How does a protein grip a surface that mixes oily side chains with polar groups already well served by water? Covering the first is favorable, while burying the second has a price. That is the problem posed by the strands, helix and loops at this site on UPF0250 protein MCA0107 from Methylococcus. Our binder is a nanobody, with three variable loops called CDR1, CDR2 and CDR3.

The target sequence: MSLDALLEFPCEFPIKVFGPAEGDFAASVEAAVRLAAPELEELGVAVRASGGGRFVAVTVTFIASSQAQIEAIYQRIGTLPGVLMVL

The starting nanobody: QVQLQESGGGLVQAGGSLRLTCALSERISSRWILGWFRQPPGKEREFVASLTSFGDLTHYTDSVKGRFTISRDNAENTLYLQMNSLKTEDTAVYYCAASDRFTISDLDDFDYWGQGTQVTVSS

Backbone model:
Amino acid sequence: MSLDALLEFPCEFPIKVFGPAEGDFAASVEAAVRLAAPELEELGVAVRASGGGRFVAVTVTFIASSQAQIEAIYQRIGTLPGVLMVL
Amino acid sequence: QVQLQESGGGLVQAGGSLRLTCALSERISSRWILGWFRQPPGKEREFVASLTSFGDLTHYTDSVKGRFTISRDNAENTLYLQMNSLKTEDTAVYYCAASDRFTISDLDDFDYWGQGTQVTVSS
Repeated sequence: MSLDALLEFPCEFPIKVFGPAEGDFAASVEAAVRLAAPELEELGVAVRASGGGRFVAVTVTFIASSQAQIEAIYQRIGTLPGVLMVL
Repeated sequence: QVQLQESGGGLVQAGGSLRLTCALSERISSRWILGWFRQPPGKEREFVASLTSFGDLTHYTDSVKGRFTISRDNAENTLYLQMNSLKTEDTAVYYCAASDRFTISDLDDFDYWGQGTQVTVSS
């Protein structure tokens, strides 16, 4: 089943990324999204502590235009150092 | 209630391959995430790989990238982990897991877990 069969574009789409609590991980996630989808105008970024403070959960929210856009974003985020899980 | 059962574990030589299978008792909605975790001897359970049920988007822990492949078969309600180029460090009990991805608050906060299958990699 493809994303196109389940989603009507454009749609608001959240991605949650778990990674290291130290450094500029949230900024790295935002930069990865901007590189993968430079056409985005708005990007919501929220950060929460995870794993007893060892990790953070970074939620990025954007208006997705296609399945290919979502896949590009997931792929780029997955290349960041220290990424533990992408939802 | 979703029940998960792993199979396919065993003893394998370093450099070898093994395919793990996880049978799910029912179909999971498109917002669920499926995953594999492992517990090496004397260590805490750690994340290995995940697969979204929408679009089959995957993520792997760094130590298995390029060697392991997570996949699924919707017709059989089955999740797979293909493990190639196995190393002694891959020795662990492997667990499959499933959860609604929007309710996960922490890395190992999945709703449903299998019983585990032992993988032992000998040199």

Numbering runs sequentially along each chain and follows no antibody scheme. Every structure and every change in binding here is computed, and none is measured. Each mutant is built on the best design so far and compared with it, and its mutations are kept only if it does better.

## Mutant 1: L57R+H59N

We begin in CDR2, where Leu57 rests on the target's Glu71 and Tyr74, and His59 lies along target residues Val83 through Val86. With L57R+H59N, predicted binding is about the same. The nanobody shifts position: Arg57 keeps Tyr74, while Asn59 touches Met85 and hydrogen-bonds to the Val86 backbone. Contacts come and go elsewhere too, so the gains and losses may simply cancel.

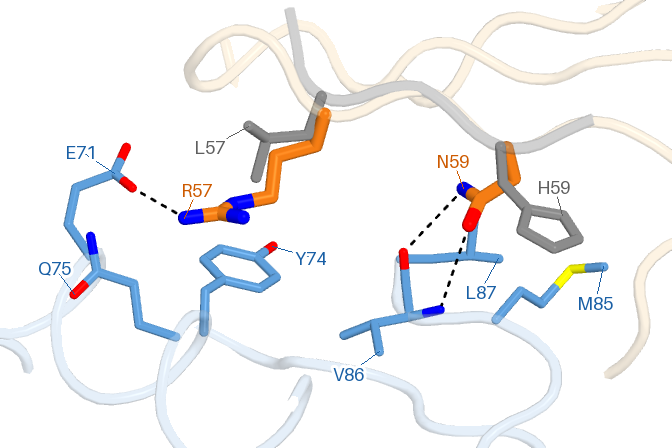
H59N+L57R near target Glu71, Tyr74, Met85 and Val86, with the old binder overlaid on the new pose, old side chains in gray, new ones in orange and target residues in blue. Only one of the repeated predictions is pictured each time, with dashes for its possible hydrogen bonds; the discussion ignores those that don't recur across predictions.

## Mutant 2: L57F+F110L

L57F enlarges that same leucine, and F110L replaces a CDR3 ring that only grazes the target's Met85. The pair makes no real difference in silico. Phe57 covers target Glu71 and Tyr74 just as leucine does, and Leu110 has no lasting contact, so the interface seems to gain little and lose little.

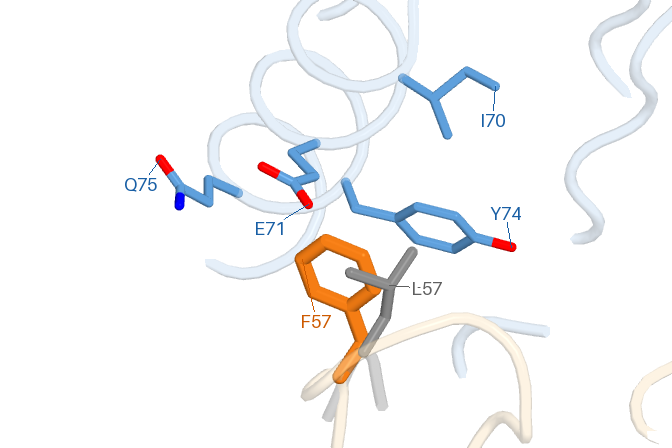
L57F beside target Ile70, Glu71, Tyr74 and Gln75.

## Mutant 3: T52N

Thr52 in CDR2 brushes the target's Tyr74. Exchanging it for asparagine brings a large predicted gain, and T52N is carried forward. Asn52 hydrogen-bonds to the backbone of target Val86, while the nanobody's His59 and Asp106 settle against target Gly78 and Ser50, respectively. The amide probably satisfies a polar group on that strand and helps seat the rest of the interface.

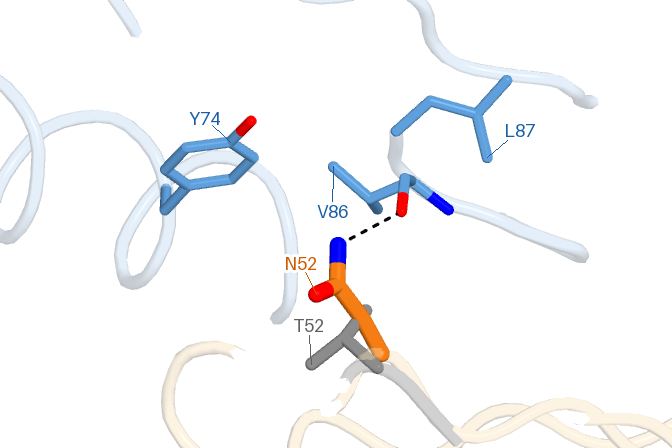
T52N near target Tyr74, Val86 and Leu87, with the old binder overlaid on the new pose.

## Mutant 4: D106S

Over in CDR3, Asp106 lies against the target's Ser50, hydrogen-bonding to it and to the Gly51 backbone. D106S underperforms in silico by a wide margin. Ser106 only skims target Phe18 and Ser50, and the backbone of neighboring Ser105 lets go of target Arg48. Serine is polar too, but its short hydroxyl apparently cannot replace a carboxylate that accepts hydrogen bonds from several directions.

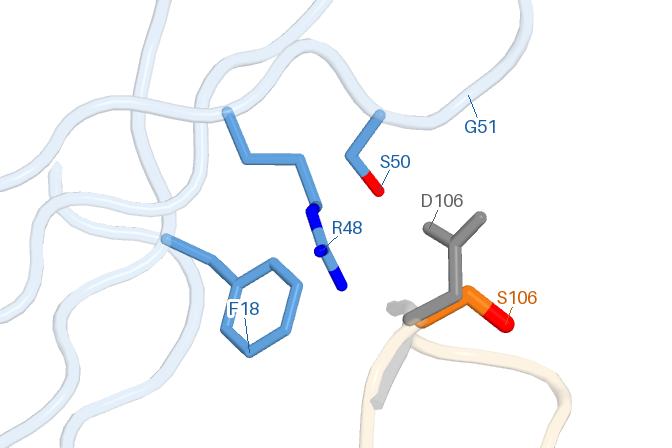
D106S with target Phe18, Arg48, Ser50 and Gly51.

## Mutant 5: G55A

Gly55 in CDR2 is only just in reach of the target's Gln75, and G55A adds a methyl group. The result is a large predicted gain, so this becomes the best design so far. Ala55 sits against Tyr74 on the target helix, and nearby Leu57 now reaches target Gly78 and Val86. The backbone of Leu107 also bonds to target Ser50. The methyl likely fills a small gap, and replacing flexible glycine may steady the loop.

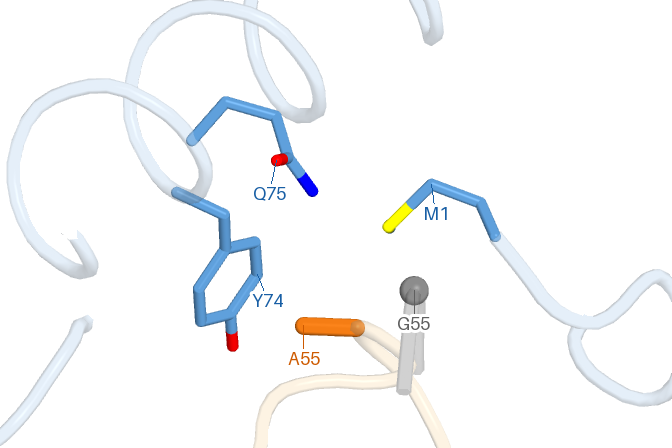
G55A with target Met1, Tyr74 and Gln75.

## Mutant 6: I33V

Ile33 in CDR1 leans on the target's Met85 and Leu87. Trimming it to valine leaves predicted binding essentially unchanged. Val33 keeps both partners, which suggests that a smaller branched hydrocarbon is enough here.

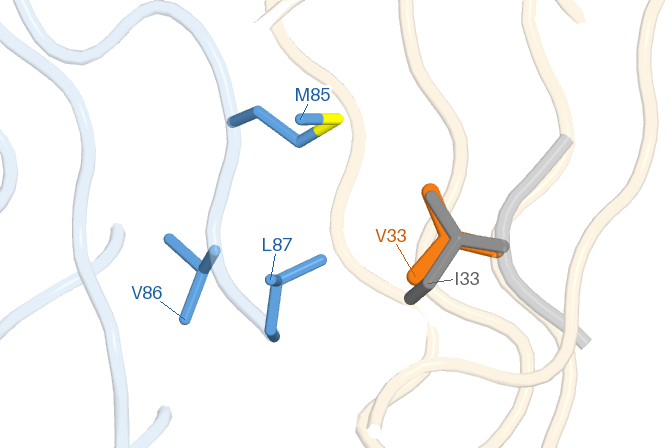
I33V facing target Met85, Val86 and Leu87.

## Mutant 7: N52T

N52T puts threonine back, now with Ala55 present, in place of the asparagine that bonds to the target's Val86 backbone. The two designs come out about level in silico, and Asn52 stays. This time Thr52 makes that hydrogen bond itself, although Phe54 loses target Phe13 and Leu107 loses its bond to target Ser50. The bond to Val86 may therefore matter more than which side chain supplies it, and Ala55 may help bring threonine into range.

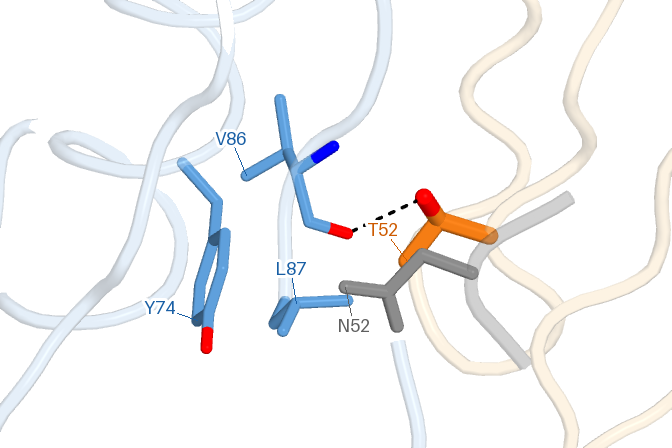
N52T near target Tyr74, Val86 and Leu87.

## Mutant 8: S30N

Ser30 in CDR1 makes glancing contact with Ser2 and Asp4 at the target's N-terminus. S30N yields neither a predicted gain nor a loss. Asn30 only grazes Ser2, so one loosely engaged polar group seems to have replaced another.

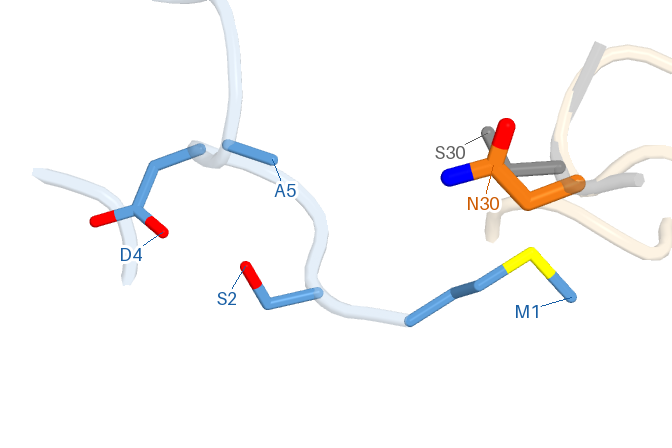
S30N near target Met1, Ser2, Asp4 and Ala5.

## Mutant 9: S53A+L57V

In CDR2, S53A changes a serine with no stable partner, while L57V shortens the leucine spanning the target's Tyr74, Gly78 and Val86. This mutant underperforms in silico. Ala53 brushes target Ser2, and Val57 retains only a faint touch on Tyr74. Hydrogen bonds also disappear, including His59's to the target Gly78 backbone. Valine's shorter reach is a plausible cause, though the two mutations are not separated.

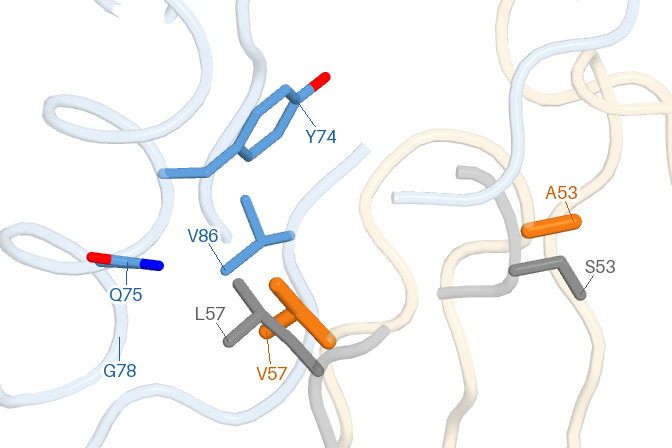
L57V+S53A with target Tyr74, Gln75, Gly78 and Val86.

## Mutant 10: S30R+L57F

S30R lengthens the serine that skims target Ser2 and Asp4, and L57F puts a ring where leucine meets target Tyr74, Gly78 and Val86. Together they cause a large predicted loss. Yet Arg30 rests on Asp4, and Phe57 keeps leucine's partners and adds Gln75. The cost may lie elsewhere: the nanobody's Ile33 and Ser50 both leave target Met85, and that serine loses its bond to the target Leu84 backbone. Added bulk might pry the binder off this strand, but Phe57 is tolerated in mutant 2, and we cannot blame either mutation alone.

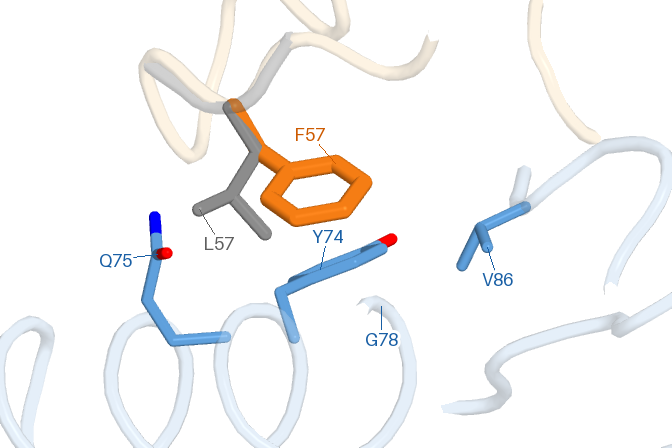
L57F among target Tyr74, Gln75, Gly78 and Val86, with the old binder overlaid on the new pose.

## Mutant 11: S53Y

What if Ser53, which has no consistent target contact, becomes a tyrosine? Predicted binding hardly moves. Tyr53 lies against target Ser2 and hydrogen-bonds to it, and the nanobody's Asp108 forms a salt bridge with target Arg54. However, the backbones of Ile104 and Leu107 give up their bonds to target Lys16 and Ser50, perhaps offsetting the additions.

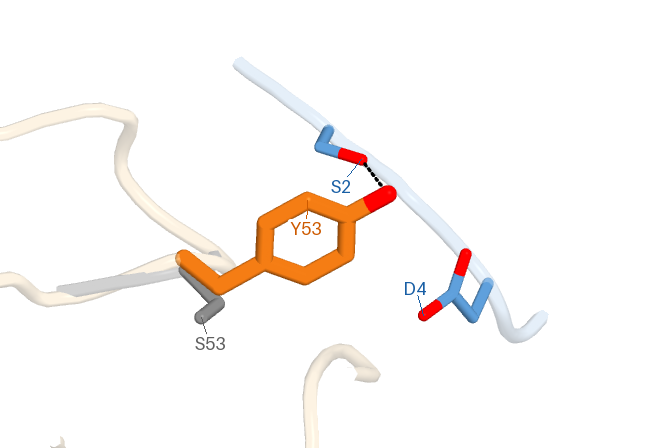
S53Y beside target Ser2 and Asp4.

## Mutant 12: S53T

S53T gives the same unengaged serine an extra methyl group. In silico, it is a draw. Thr53 scarcely reaches target Ser2, and the loss of CDR3 hydrogen bonds to target Tyr74 and Ser50 carries no evident penalty. Position 53 appears to be peripheral.

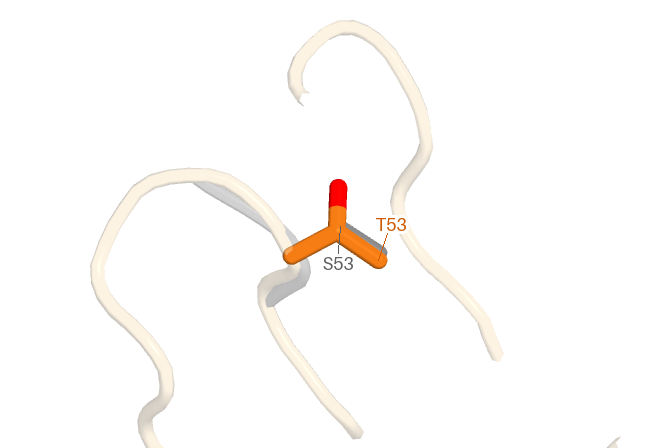
S53T, with no target residue close enough to be drawn.

## Mutant 13: S99T+F102R

Both mutations fall in CDR3, where neither Ser99 nor Phe102 holds a lasting target contact in the best design so far. The double mutant outperforms that design in silico, and both are carried forward. Thr99 stays clear of the target, while Arg102 lies against its Leu87. The nanobody's Ile104 gains target Phe18 and framework Phe47 gains target Met85, though bonds to target Tyr74 and Ser50 are lost. Arginine's hydrocarbon stem can cover a leucine while its charged tip stays in water, but threonine could also help by shaping the loop, so the credit belongs to the pair.

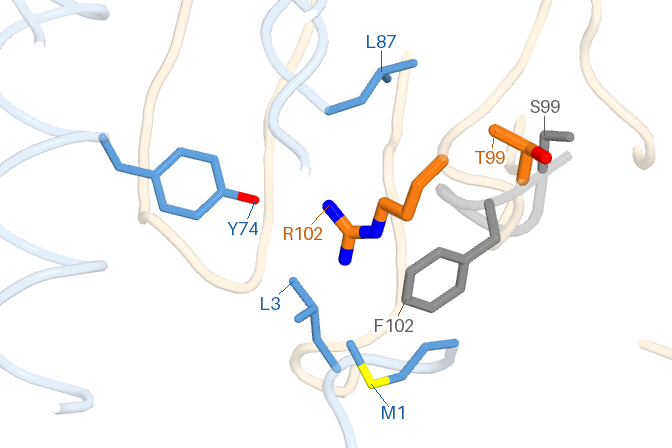
F102R+S99T with target Met1, Leu3, Tyr74 and Leu87.

## Mutant 14: L107T

Leu107 in CDR3 nestles among the target's Phe18, Phe55, Leu84 and Met85. With threonine there, we see a large predicted loss. The nanobody shifts, Thr107 is left with a backbone hydrogen bond to target Lys16, and Asp106 loses its bond to target Ser50. A short side chain bearing a hydroxyl is probably a poor match for so oily a patch.

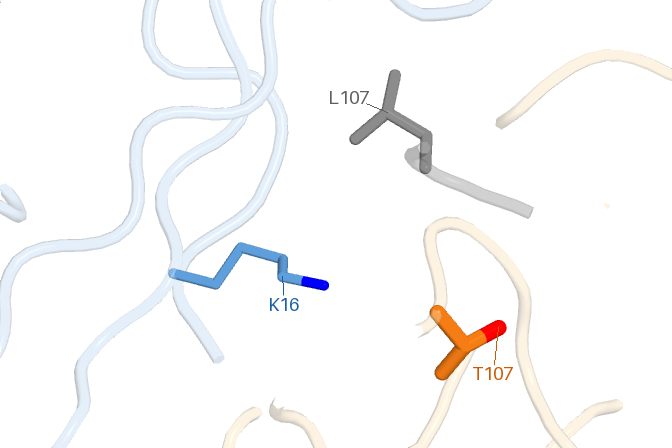
L107T near target Lys16, with the old binder overlaid on the new pose.

## Mutant 15: H59R+L107A

H59R replaces a histidine that bonds to the target's Gly78 backbone and touches Gly78, Val83 and Leu84. L107A cuts back the leucine in the oily patch. The combination underperforms badly in silico. Arg59 keeps Val83 and Leu84 and bonds to the Val83 backbone instead, while Ala107 barely reaches target Phe18. The nanobody's Ser50 also loses its bond to target Leu84. Emptying the patch is a likely cause, in line with L107T, though arginine may contribute.

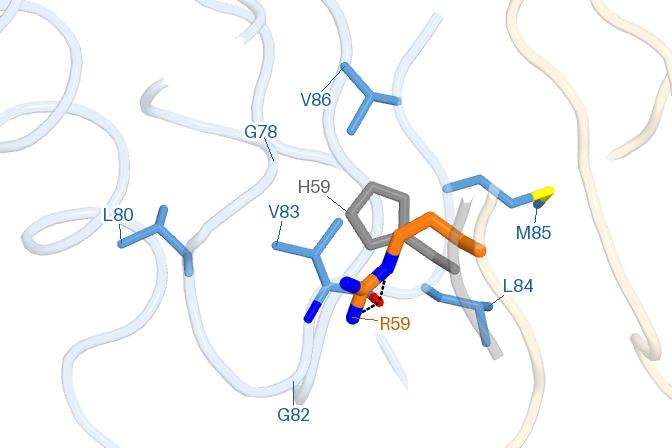
H59R with target Gly78, Val83, Leu84, Met85 and Val86.

## Mutant 16: F54Y+L107V

F54Y adds a hydroxyl to the CDR2 ring lying on target Leu3, Ile70 and Tyr74. L107V shortens the leucine that meets target Phe18, Phe55, Leu84 and Met85. Predicted binding holds about steady. Tyr54 gives up Leu3 but hydrogen-bonds to target Gln67, and Val107 still covers both phenylalanines. Valine has nearly threonine's shape, so the contrast with L107T suggests that nonpolar contact with those rings is what counts. Still, Tyr54 could be masking a cost.

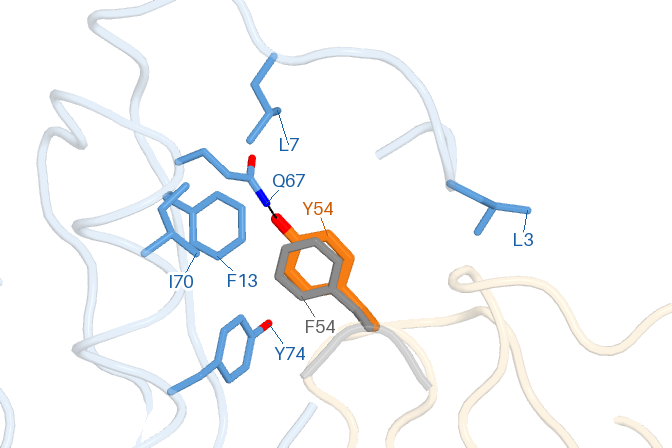
F54Y among target Leu3, Gln67, Ile70 and Tyr74.

## Mutant 17: I33N

We return to Ile33, against target Met85 and Leu87, and make it asparagine. This gives a predicted loss. Asn33 keeps Leu87 but loses Met85, with no new hydrogen bond in return. Since valine keeps both and is tolerated, polarity is a likelier problem than size.

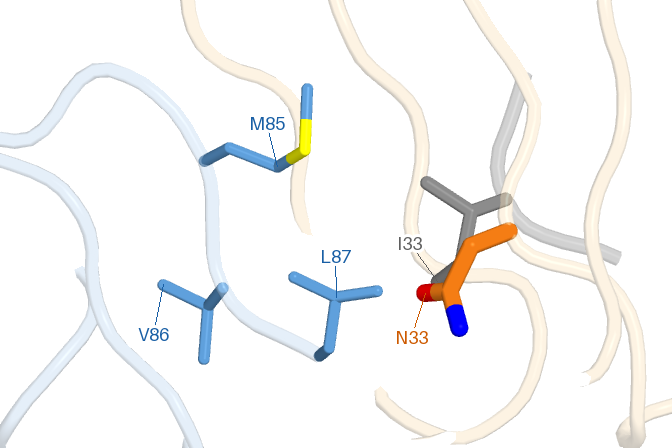
I33N facing target Met85, Val86 and Leu87.

## Mutant 18: R31K+A55F

Arg31 in CDR1 rests on target Asp4 and bonds to it through its own backbone. Ala55 touches target Tyr74 and makes a backbone hydrogen bond to Gln75. R31K+A55F performs on a par with the best design so far in silico. Lys31 only grazes Asp4, while the nanobody's new Phe55 spreads over target Leu3, Glu71 and Tyr74. Arg102 gains hydrogen bonds, but Ser29 loses Asp4 and Phe54 loses Tyr74. There is evidently room for a ring at 55, and its contacts may just balance those lost.

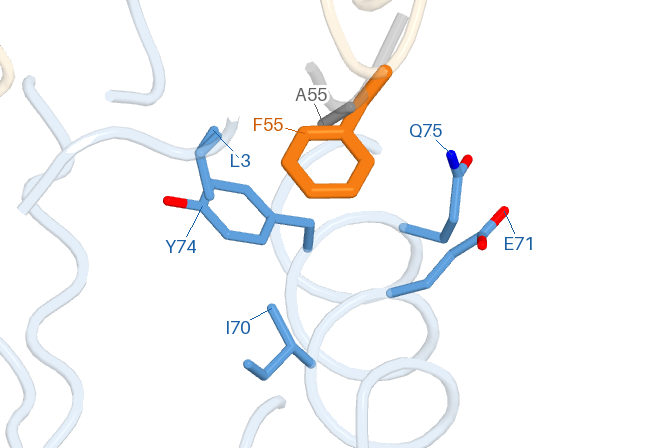
A55F with target Leu3, Ile70, Glu71, Tyr74 and Gln75.

## Mutant 19: S50D+D106S

The nanobody's Ser50, in CDR2, bonds to the target Leu84 backbone and touches Met85. Its Asp106 bonds to the target's own Ser50 and the Gly51 backbone. S50D+D106S produces a large predicted loss. Asp50 stays on Met85 but drops the hydrogen bond, and Ser106 again only skims target Phe18 and Ser50. A carboxylate beside a nonpolar strand may be costly, but D106S alone causes a large loss in mutant 4 and could account for this one.

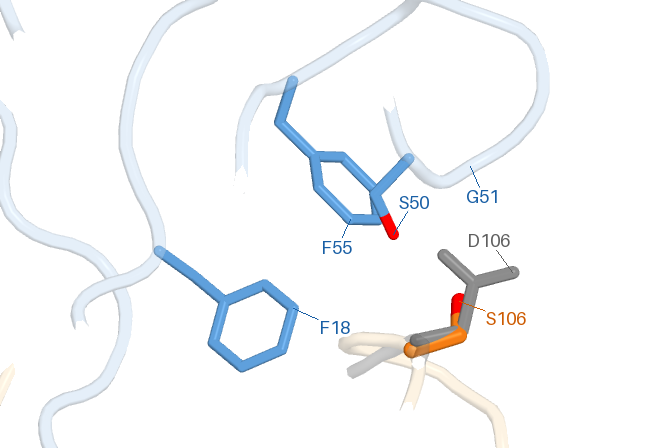
D106S with target Phe18, Ser50, Gly51 and Phe55.

## What the predictions favor

The best design overall is mutant 13, carrying T52N+G55A+S99T+F102R. It far outperforms the starting nanobody in silico, and its interface is modelled with confidence, although whether it really binds is unknown.

Its sequence: QVQLQESGGGLVQAGGSLRLTCALSERISSRWILGWFRQPPGKEREFVASLNSFADLTHYTDSVKGRFTISRDNAENTLYLQMNSLKTEDTAVYYCAATDRRTISDLDDFDYWGQGTQVTVSS

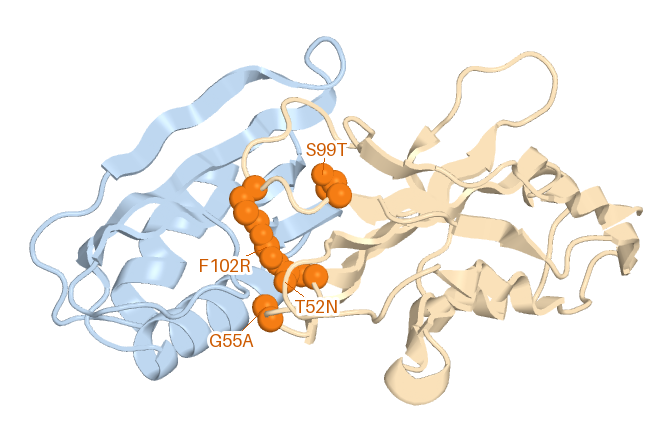
The whole final complex, with the target in pale blue, the binder in pale orange and the side chains that differ from the start as orange spheres.

The predictions favor nonpolar cover for the target's strands. Binder position 107 needs a hydrophobic side chain that reaches target Phe18 and Phe55, with leucine covering the most. Position 33 takes isoleucine or valine against target Met85 and Leu87, and Arg102, introduced together with Thr99, adds cover on Leu87. Along the target helix, the modelled interface relies on an aromatic ring at binder position 54, alanine in preference to glycine at 55, and leucine at 57.

Around that packing, the predictions favor well-placed hydrogen bonds. Binder Asp106 holds target Ser50 and Gly51, Asn52 meets the Val86 backbone (as threonine can with Ala55 present), and the binder's Ser50 and His59 meet the backbones of Leu84 and Gly78.

They argue against serine at 106, threonine at 107 and asparagine at 33. On the less certain evidence of double mutants, they also discourage alanine at 107, valine at 57, and pairing Arg30 with Phe57. Extra contacts with the target's N-terminus bring no predicted gain here, so the priority is to preserve the packing and hydrogen bonds along its strands and helix.